The target is the bacterial ribosome maturation factor RimM.

Target sequence: MGVHEAKAYVGSLCEITWKDRAGNTHVTLATIEDARYVPLYGAYLITDAEDIRLDQVVAIQVAEVAMQKAA

Starting nanobody sequence: EVQLQASGGGLVQAGGSLRLSCAASGSNFDMIMMAWYRQSPGKERELVAKSGRTRTKYADSVKGRFTISNDAAKNTVDLQMNSLKPEDTAVYYCNAIFRLGGTPGRRYLAVWGQGTQVTVSS

In silico complex, binder last:
């Protein structure tokens, strides 16, 4: 997934599936704030939880969130 | 079935401090994200502070003065507000996202607490 494609998710709360360098799969729930190329470091998803290298991302899925009525 | 109860608001002089607390009650949920928002008279509601798994985020207007913290054992999230200014006057709301337990399907529930009034006098 490239930076341009990833920018379509900016502003959305997503489940981001990614693999670390040891090959372990992680799922991070985060709002994607930006996707950009960071000089010397490569392309990243910038999120409100953590920044994730785009070359480690397996999938991005918009999270389904139900709203509970106030009591 | 999940409730968020905000408390700790009140009247305080400029330069003073308040600590807000938001307690979650309910069964079989994991609290994933927690946030405090506020709404001032004549303004839209704004994010004040958000606590994710590894990162905490603050509105620029409160950086260095407010600290969000959580206690997973108590299912609470607190907002310590120092060096308060009249422009911090607002109704403060806590918000959380819970992961629903059970079968496949990544289902999330967003819950808002009732507001607590903070008034900062000059």
């Amino acid at each position: 997934m490239g930076v341009h494609e990833a920018k379509a998710y900016v502003g959305s709360l997503c489940e981001i599936t990614w693999k670390d360098r040891a090959g372990n799969t992680h799922v991070t729930l985060a709002t994607i704030e930006d996707a950009r190329y960071v000089p010397l470091y490569g392309a990243y998803l910038i999120t409100d939880a953590e920044d994730i290298r785009l070359d480690q991302v397996v999938a991005i899925q918009v999270a389904e969130v139900a709203m509970q009525k106030a009591a | 079935e999940v409730q968020l109860q905000a408390s700790g608001g009140g009247l305080v002089q400029a330069g003073g401090s308040l600590r807000l607390s938001c307690a979650a009650s309910g069964s079989n949920f994991d609290m994933i994200m927690m946030a405090w928002y506020r709404q001032s008279p004549g303004k839209e509601r704004e994010l004040v502070a958000k606590s994710g798994r590894t990162r905490t985020k603050y509105a620029d207007s409160v950086k260095g003065r407010f600290t969000i913290s959580n206690d997973a054992a108590k299912n609470t999230v607190d907002l310590q507000m120092n060096s308060l200014k009249p422009e911090d006057t607002a109704v403060y709301y806590c918000n959380a996202i819970f992961r629903l337990g059970g079968t496949p399907g990544r289902r999330y529930l967003a819950v808002w607490g009732q507001g607590t009034q903070v008034t900062v006098s000059s």

All structures and outcomes here are computed rather than measured, and real binding may differ.

The first design makes two changes to the binder, M33->I in CDR1 and R53->G in CDR2. Neither old residue has assignable contacts, because the starting nanobody cannot be placed reliably on the target. The pair comes out ahead in the prediction and is kept. The binder now has a defined position, with I33 against target L29 and G53 grazing target A49. A compact hydrophobic contact and less bulk in CDR2 could both help.

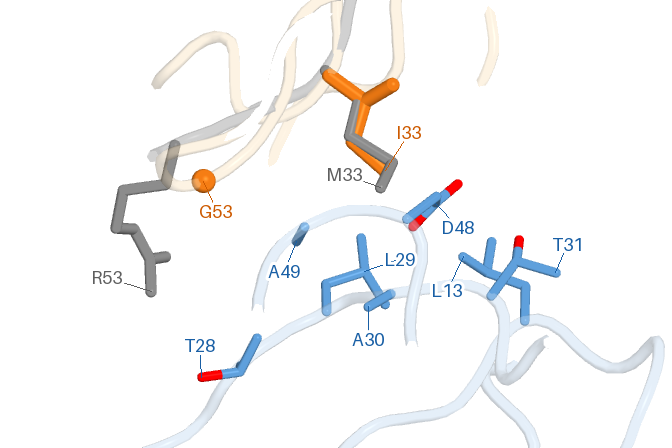
M33->I and R53->G near target L29 and A49, with old side chains gray, new ones orange and target residues blue. The close-ups each come from a single predicted structure, whose polar contacts are dashed; the discussion ignores those that don't recur across predictions.

The next design combines G52->Y, A110->L and V111->L. Binder G52 lightly touches target D48 and A49. In CDR3, A110 forms backbone hydrogen bonds with target A66 and Q68 and rests on M67, while V111 meets target Q68. The design underperforms in silico and is dropped. No reliable complex emerges, perhaps because the larger side chains do not fit.

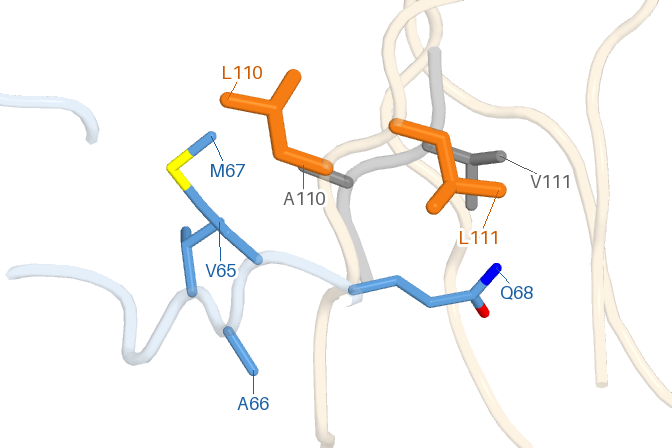
A110->L and V111->L beside target V65 through Q68.

K50->R, G53->E, A110->L and V111->T are then tried together. Binder K50 makes a salt bridge with target D48, and the other three sit at target A49, M67 and Q68, respectively. This variant scores below the best design so far. Its placement is uncertain, though a glutamate near the target's acidic D48 and E50 is a plausible liability.

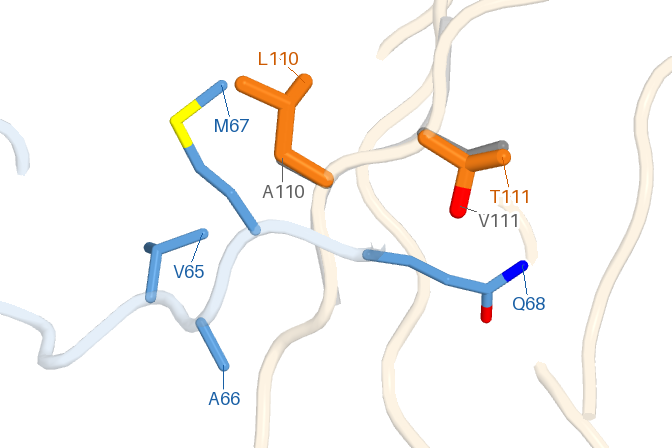
A110->L and V111->T with target A66, M67 and Q68.

Within CDR3, another design makes R106->K, L109->I and A110->D. Binder R106 lies against target E15 and V27, L109 against target A66 and Q68, and A110 against target M67. The prediction is essentially unchanged, and the changes are not adopted. K106 forms a salt bridge with target E15, I109 makes only glancing contacts, and D110 keeps alanine's backbone bonds. Small gains and losses may cancel.

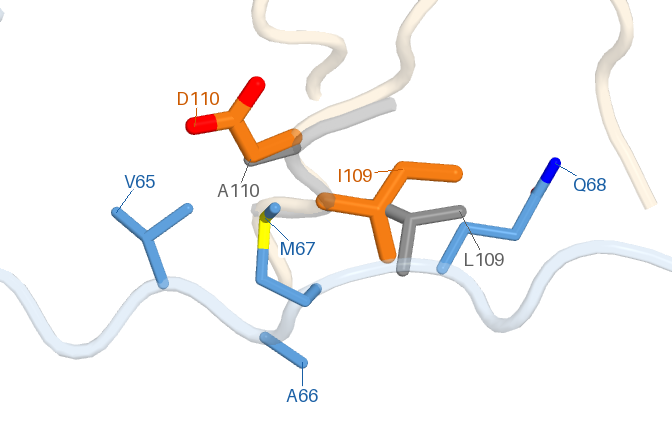
A110->D and L109->I along target V65 through Q68.

F29->Y, G52->A and L109->V come next. Binder F29 has no consistent partner, G52 skims target D48 and A49, and L109 contacts target A66 and Q68. The modelled interface improves, and all three are carried forward. A52 now packs against target D48 and A49, V109 retains target Q68, and Y29 stays out of contact. Nearby, binder R55 gains packing with target E50 but loses a backbone bond to A49. Alanine's methyl group may fill a small gap, although its effect is not isolated.

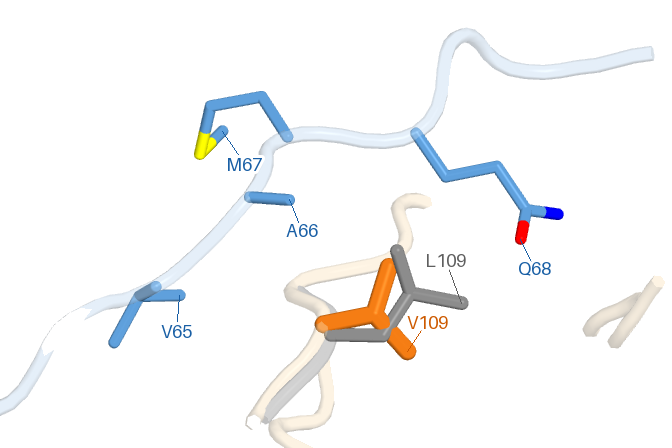
L109->V near target A66 and Q68.

The following design carries A52->V, R55->Y and Y108->K. Binder A52 and R55 both lie on target D48 and A49, and R55 also reaches target E50, bonds to the backbone of T47 and forms a salt bridge with D51. Binder Y108 hydrogen-bonds to target E15, pairs with the A66 backbone and packs against L29, A63 and V65. The result falls far behind in the prediction. No dependable arrangement is found, probably because two extensively connected side chains disappear at once.

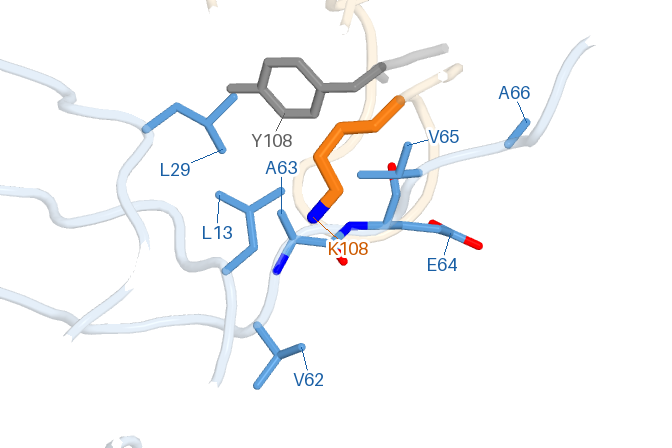
Y108->K, laid onto the earlier design's pose, near target L29, A63 and V65.

R55->H is next combined with V109->L and A110->V. This replaces the arginine bonded to target T47 and D51, along with residues touching target Q68 and M67. The design is predicted to bind much more weakly. H55 bonds to the target backbone at A49 and E50 but lacks the salt bridge, and binder A52 and T54 lose their packing and backbone pairing, respectively. Histidine seems unable to hold CDR2 as arginine does, despite new contacts elsewhere.

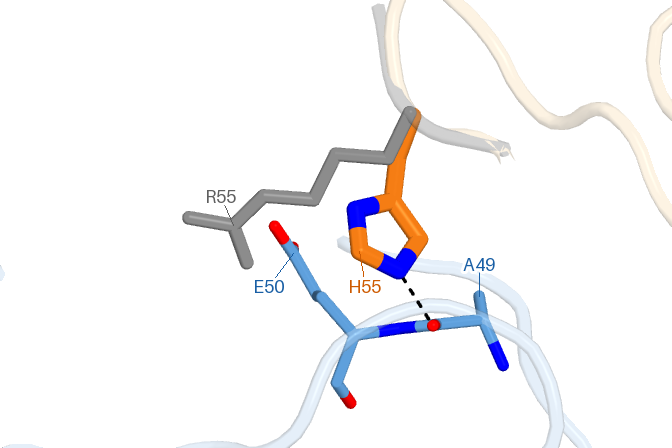
R55->H beside target A49 and E50, with the old binder laid onto the new pose.

Another design makes R55->L, Y108->W and V109->I, at residues whose target partners include D51, E15 and Q68, respectively. It scores far below the best design so far and cannot be positioned with confidence. Leucine cannot form a salt bridge and tryptophan lacks tyrosine's hydroxyl, which suggests that hydrophobic bulk does not replace these polar bonds.

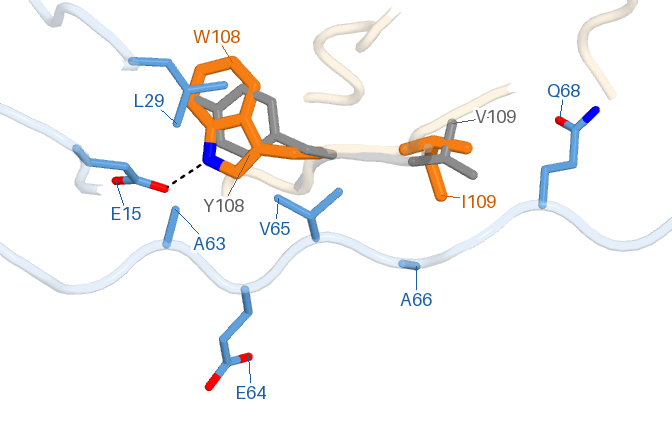
Y108->W and V109->I among target E15, L29, V65 and Q68.

I32->Q, T54->K, L100->Y and A110->Q span all three binding loops. Binder I32 touches target L29, T54 bonds to the target A49 backbone, L100 has no regular contact, and A110 lies on target M67. The design outperforms in silico and becomes the best so far. K54 keeps the backbone pairing and adds a salt bridge to target E50, a possible source of the gain. Q32 and Q110 preserve the earlier contacts, Y100 makes none, and binder E1 now meets target Q68.

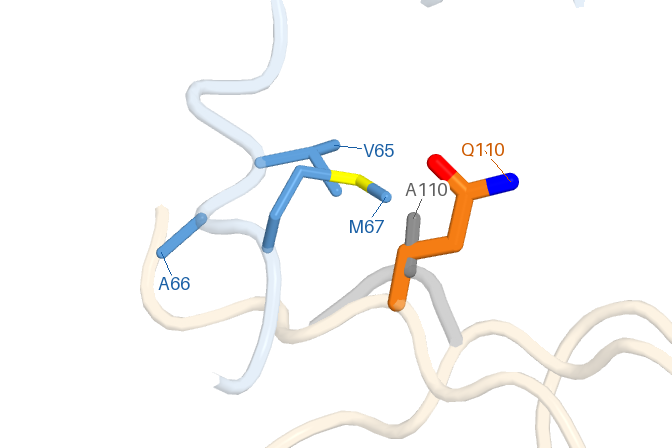
A110->Q next to target V65, A66 and M67.

M34->S and G102->E alter two binder residues without lasting target contacts. The pair scores above the best design so far and is retained. Neither new residue engages the target, so the contacts do not explain the gain.

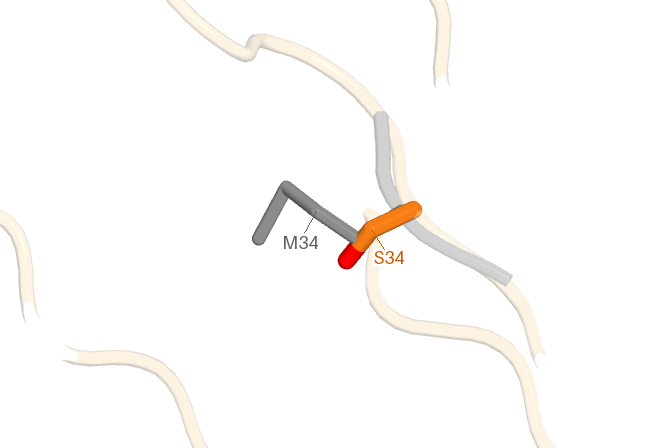
M34->S, with no target residue close enough to draw.

I33->Y and K50->L replace the binder residues that pack against target L29 and pair with target D48. The modelled interface deteriorates sharply. Y33 keeps target L29, reaches L13 and hydrogen-bonds to T31 and D48, while L50 hardly meets target D48. The lost salt bridge may outweigh everything tyrosine adds, a reminder that more contacts need not make a better design.

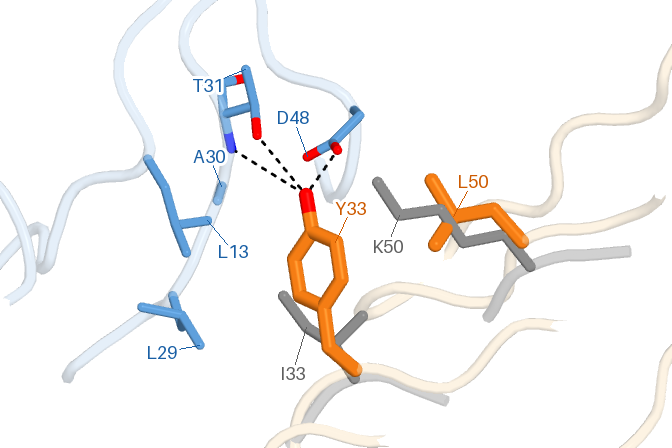
I33->Y and K50->L with target L13, L29, T31 and D48.

Back in CDR3, the changes are I97->V, R106->Q and Y108->H. Binder I97 brushes target L13, L29 and V65, R106 pairs with target E15 and lies on V27, and Y108 hydrogen-bonds to target E15. This design underperforms in silico by a wide margin. H108 keeps its backbone bond and much of its packing but loses the hydrogen bond to target E15, while Q106 and V97 make only faint contacts. Losing both polar links to target E15, along with the V27 packing, is a likely cause.

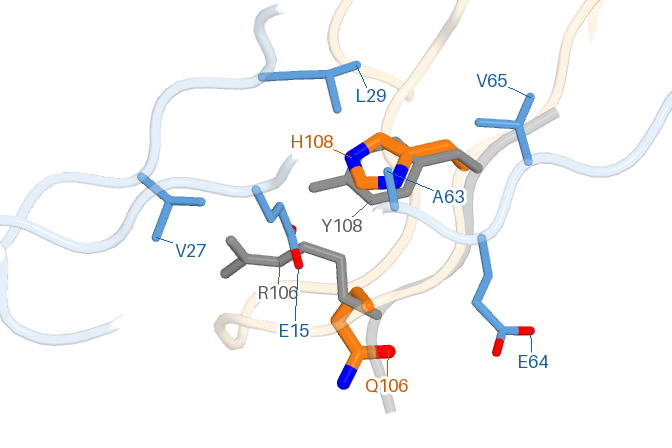
Y108->H and R106->Q near target E15, V27 and L29.

The next pair is I33->M and Q110->I, at residues resting on target L29 and M67. Weaker binding is predicted, and both are discarded. M33 extends to target L13 and A30, and I110 adds target V65 while keeping its backbone bonds. These contacts offer no clear reason for the decline.

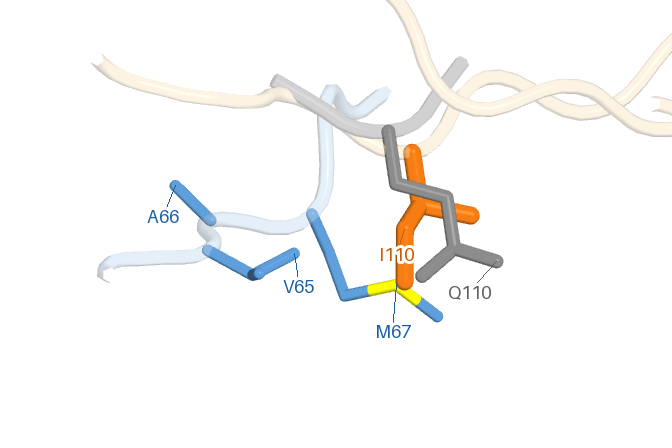
Q110->I beside target V65, A66 and M67.

N28->G, K57->S and R106->L follow. Of the old residues, only R106 engages the target, at E15 and V27. The design is predicted to bind more tightly, and all three changes stay. L106 gives up the salt bridge but still packs against target V27, and binder I97 settles onto target L29 and V65. A charge at position 106 thus appears dispensable, and leucine may suit this largely hydrophobic patch.

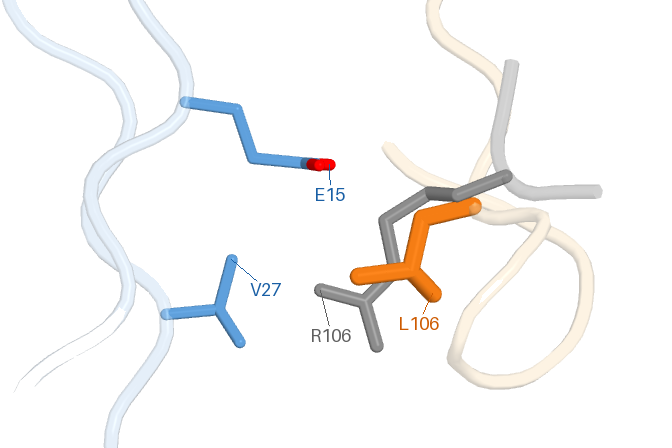
R106->L with target E15 and V27.

A further design combines K54->I, I97->V, L106->I and V109->A. Binder K54 by now holds only its backbone bond to target A49. I97 contacts target L29 and V65, L106 target V27, and V109 target Q68. The combination comes out far behind in the prediction. I54 keeps the backbone bond and touches target E50, but all three CDR3 replacements retain only marginal contacts. Shorter or differently branched side chains probably loosen the fit.

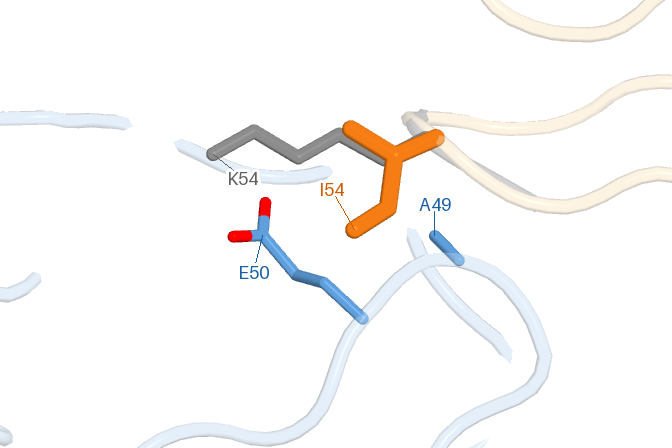
K54->I beside target A49 and E50.

K50->I, G53->Y and V109->R affect a salt bridge to target D48, a light touch on target A49 and packing against target Q68. The variant scores far below the best design so far, and no trustworthy complex forms. Loss of the charge pair or crowding by the larger residues could be responsible.

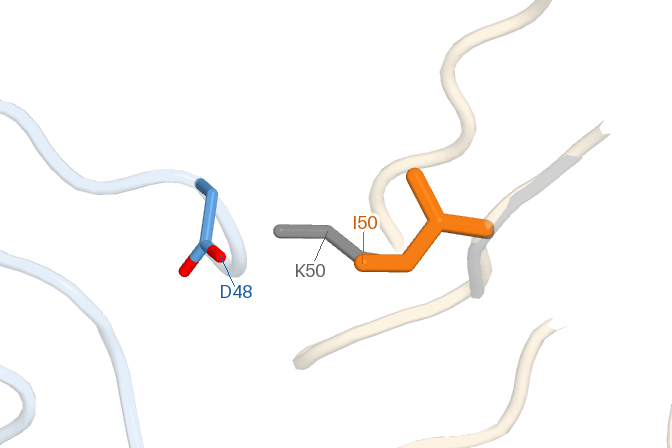
K50->I near target D48, with the variant laid onto the earlier design's pose.

G53->R is then tried with R99->K and V111->I. Binder G53 sits at the edge of target A49, R99 packs against target V27 and bonds to its backbone, and V111 touches target Q68. The modelled interface deteriorates greatly. R53 gains a salt bridge to target E50 and I111 keeps target Q68, but K99 disengages, and binder A52 and I97 lose packing. Lysine may not reproduce arginine's bonding at 99, and bulk at 53 may displace the loops.

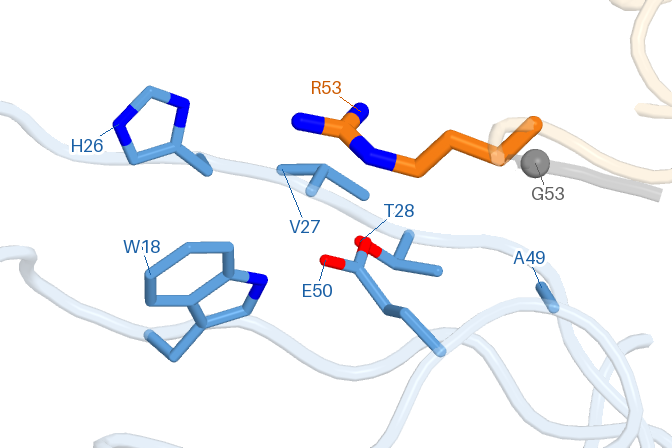
G53->R among target V27, T28, A49 and E50.

The best design overall is the one that introduces N28->G, K57->S and R106->L on top of the earlier retained changes. It scores far above the start and has a confidently predicted interface.

Final sequence: EVQLQASGGGLVQAGGSLRLSCAASGSGYDMQISAWYRQSPGKERELVAKSAGKRTSYADSVKGRFTISNDAAKNTVDLQMNSLKPEDTAVYYCNAIFRYGETPGLRYVQVWGQGTQVTVSS

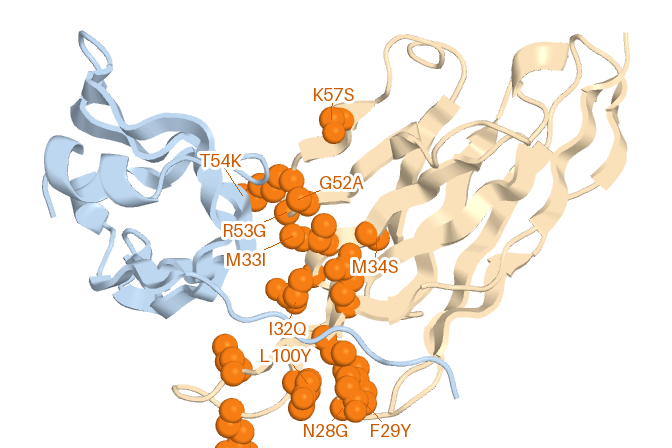
The whole final complex, with the target pale blue, the binder pale orange and side chains that differ from the start as orange spheres.

The predictions favor a binder that meets the target's acidic loop with positive charge, K50 pairing with target D48 and R55 with target D51. Between them they favor small residues, alanine at binder position 52 and glycine at 53. Over target V27, L29 and V65, they favor hydrophobic packing from binder I33, I97 and L106, supported by R99 bonding to the target V27 backbone and Y108 bonding to target E15. Binder positions 108 and 110 pair with the target backbone at A66 and Q68, while valines at 109 and 111 pack against target Q68. Position 110 accommodates alanine, aspartate or glutamine.

The predictions disfavor designs that replace binder K50, R55, R99 or Y108, put bulky residues at 52 or 53, shorten I97, or place a branched hydrophobic residue at 110. Since every design combines several changes, each of these preferences remains an inference.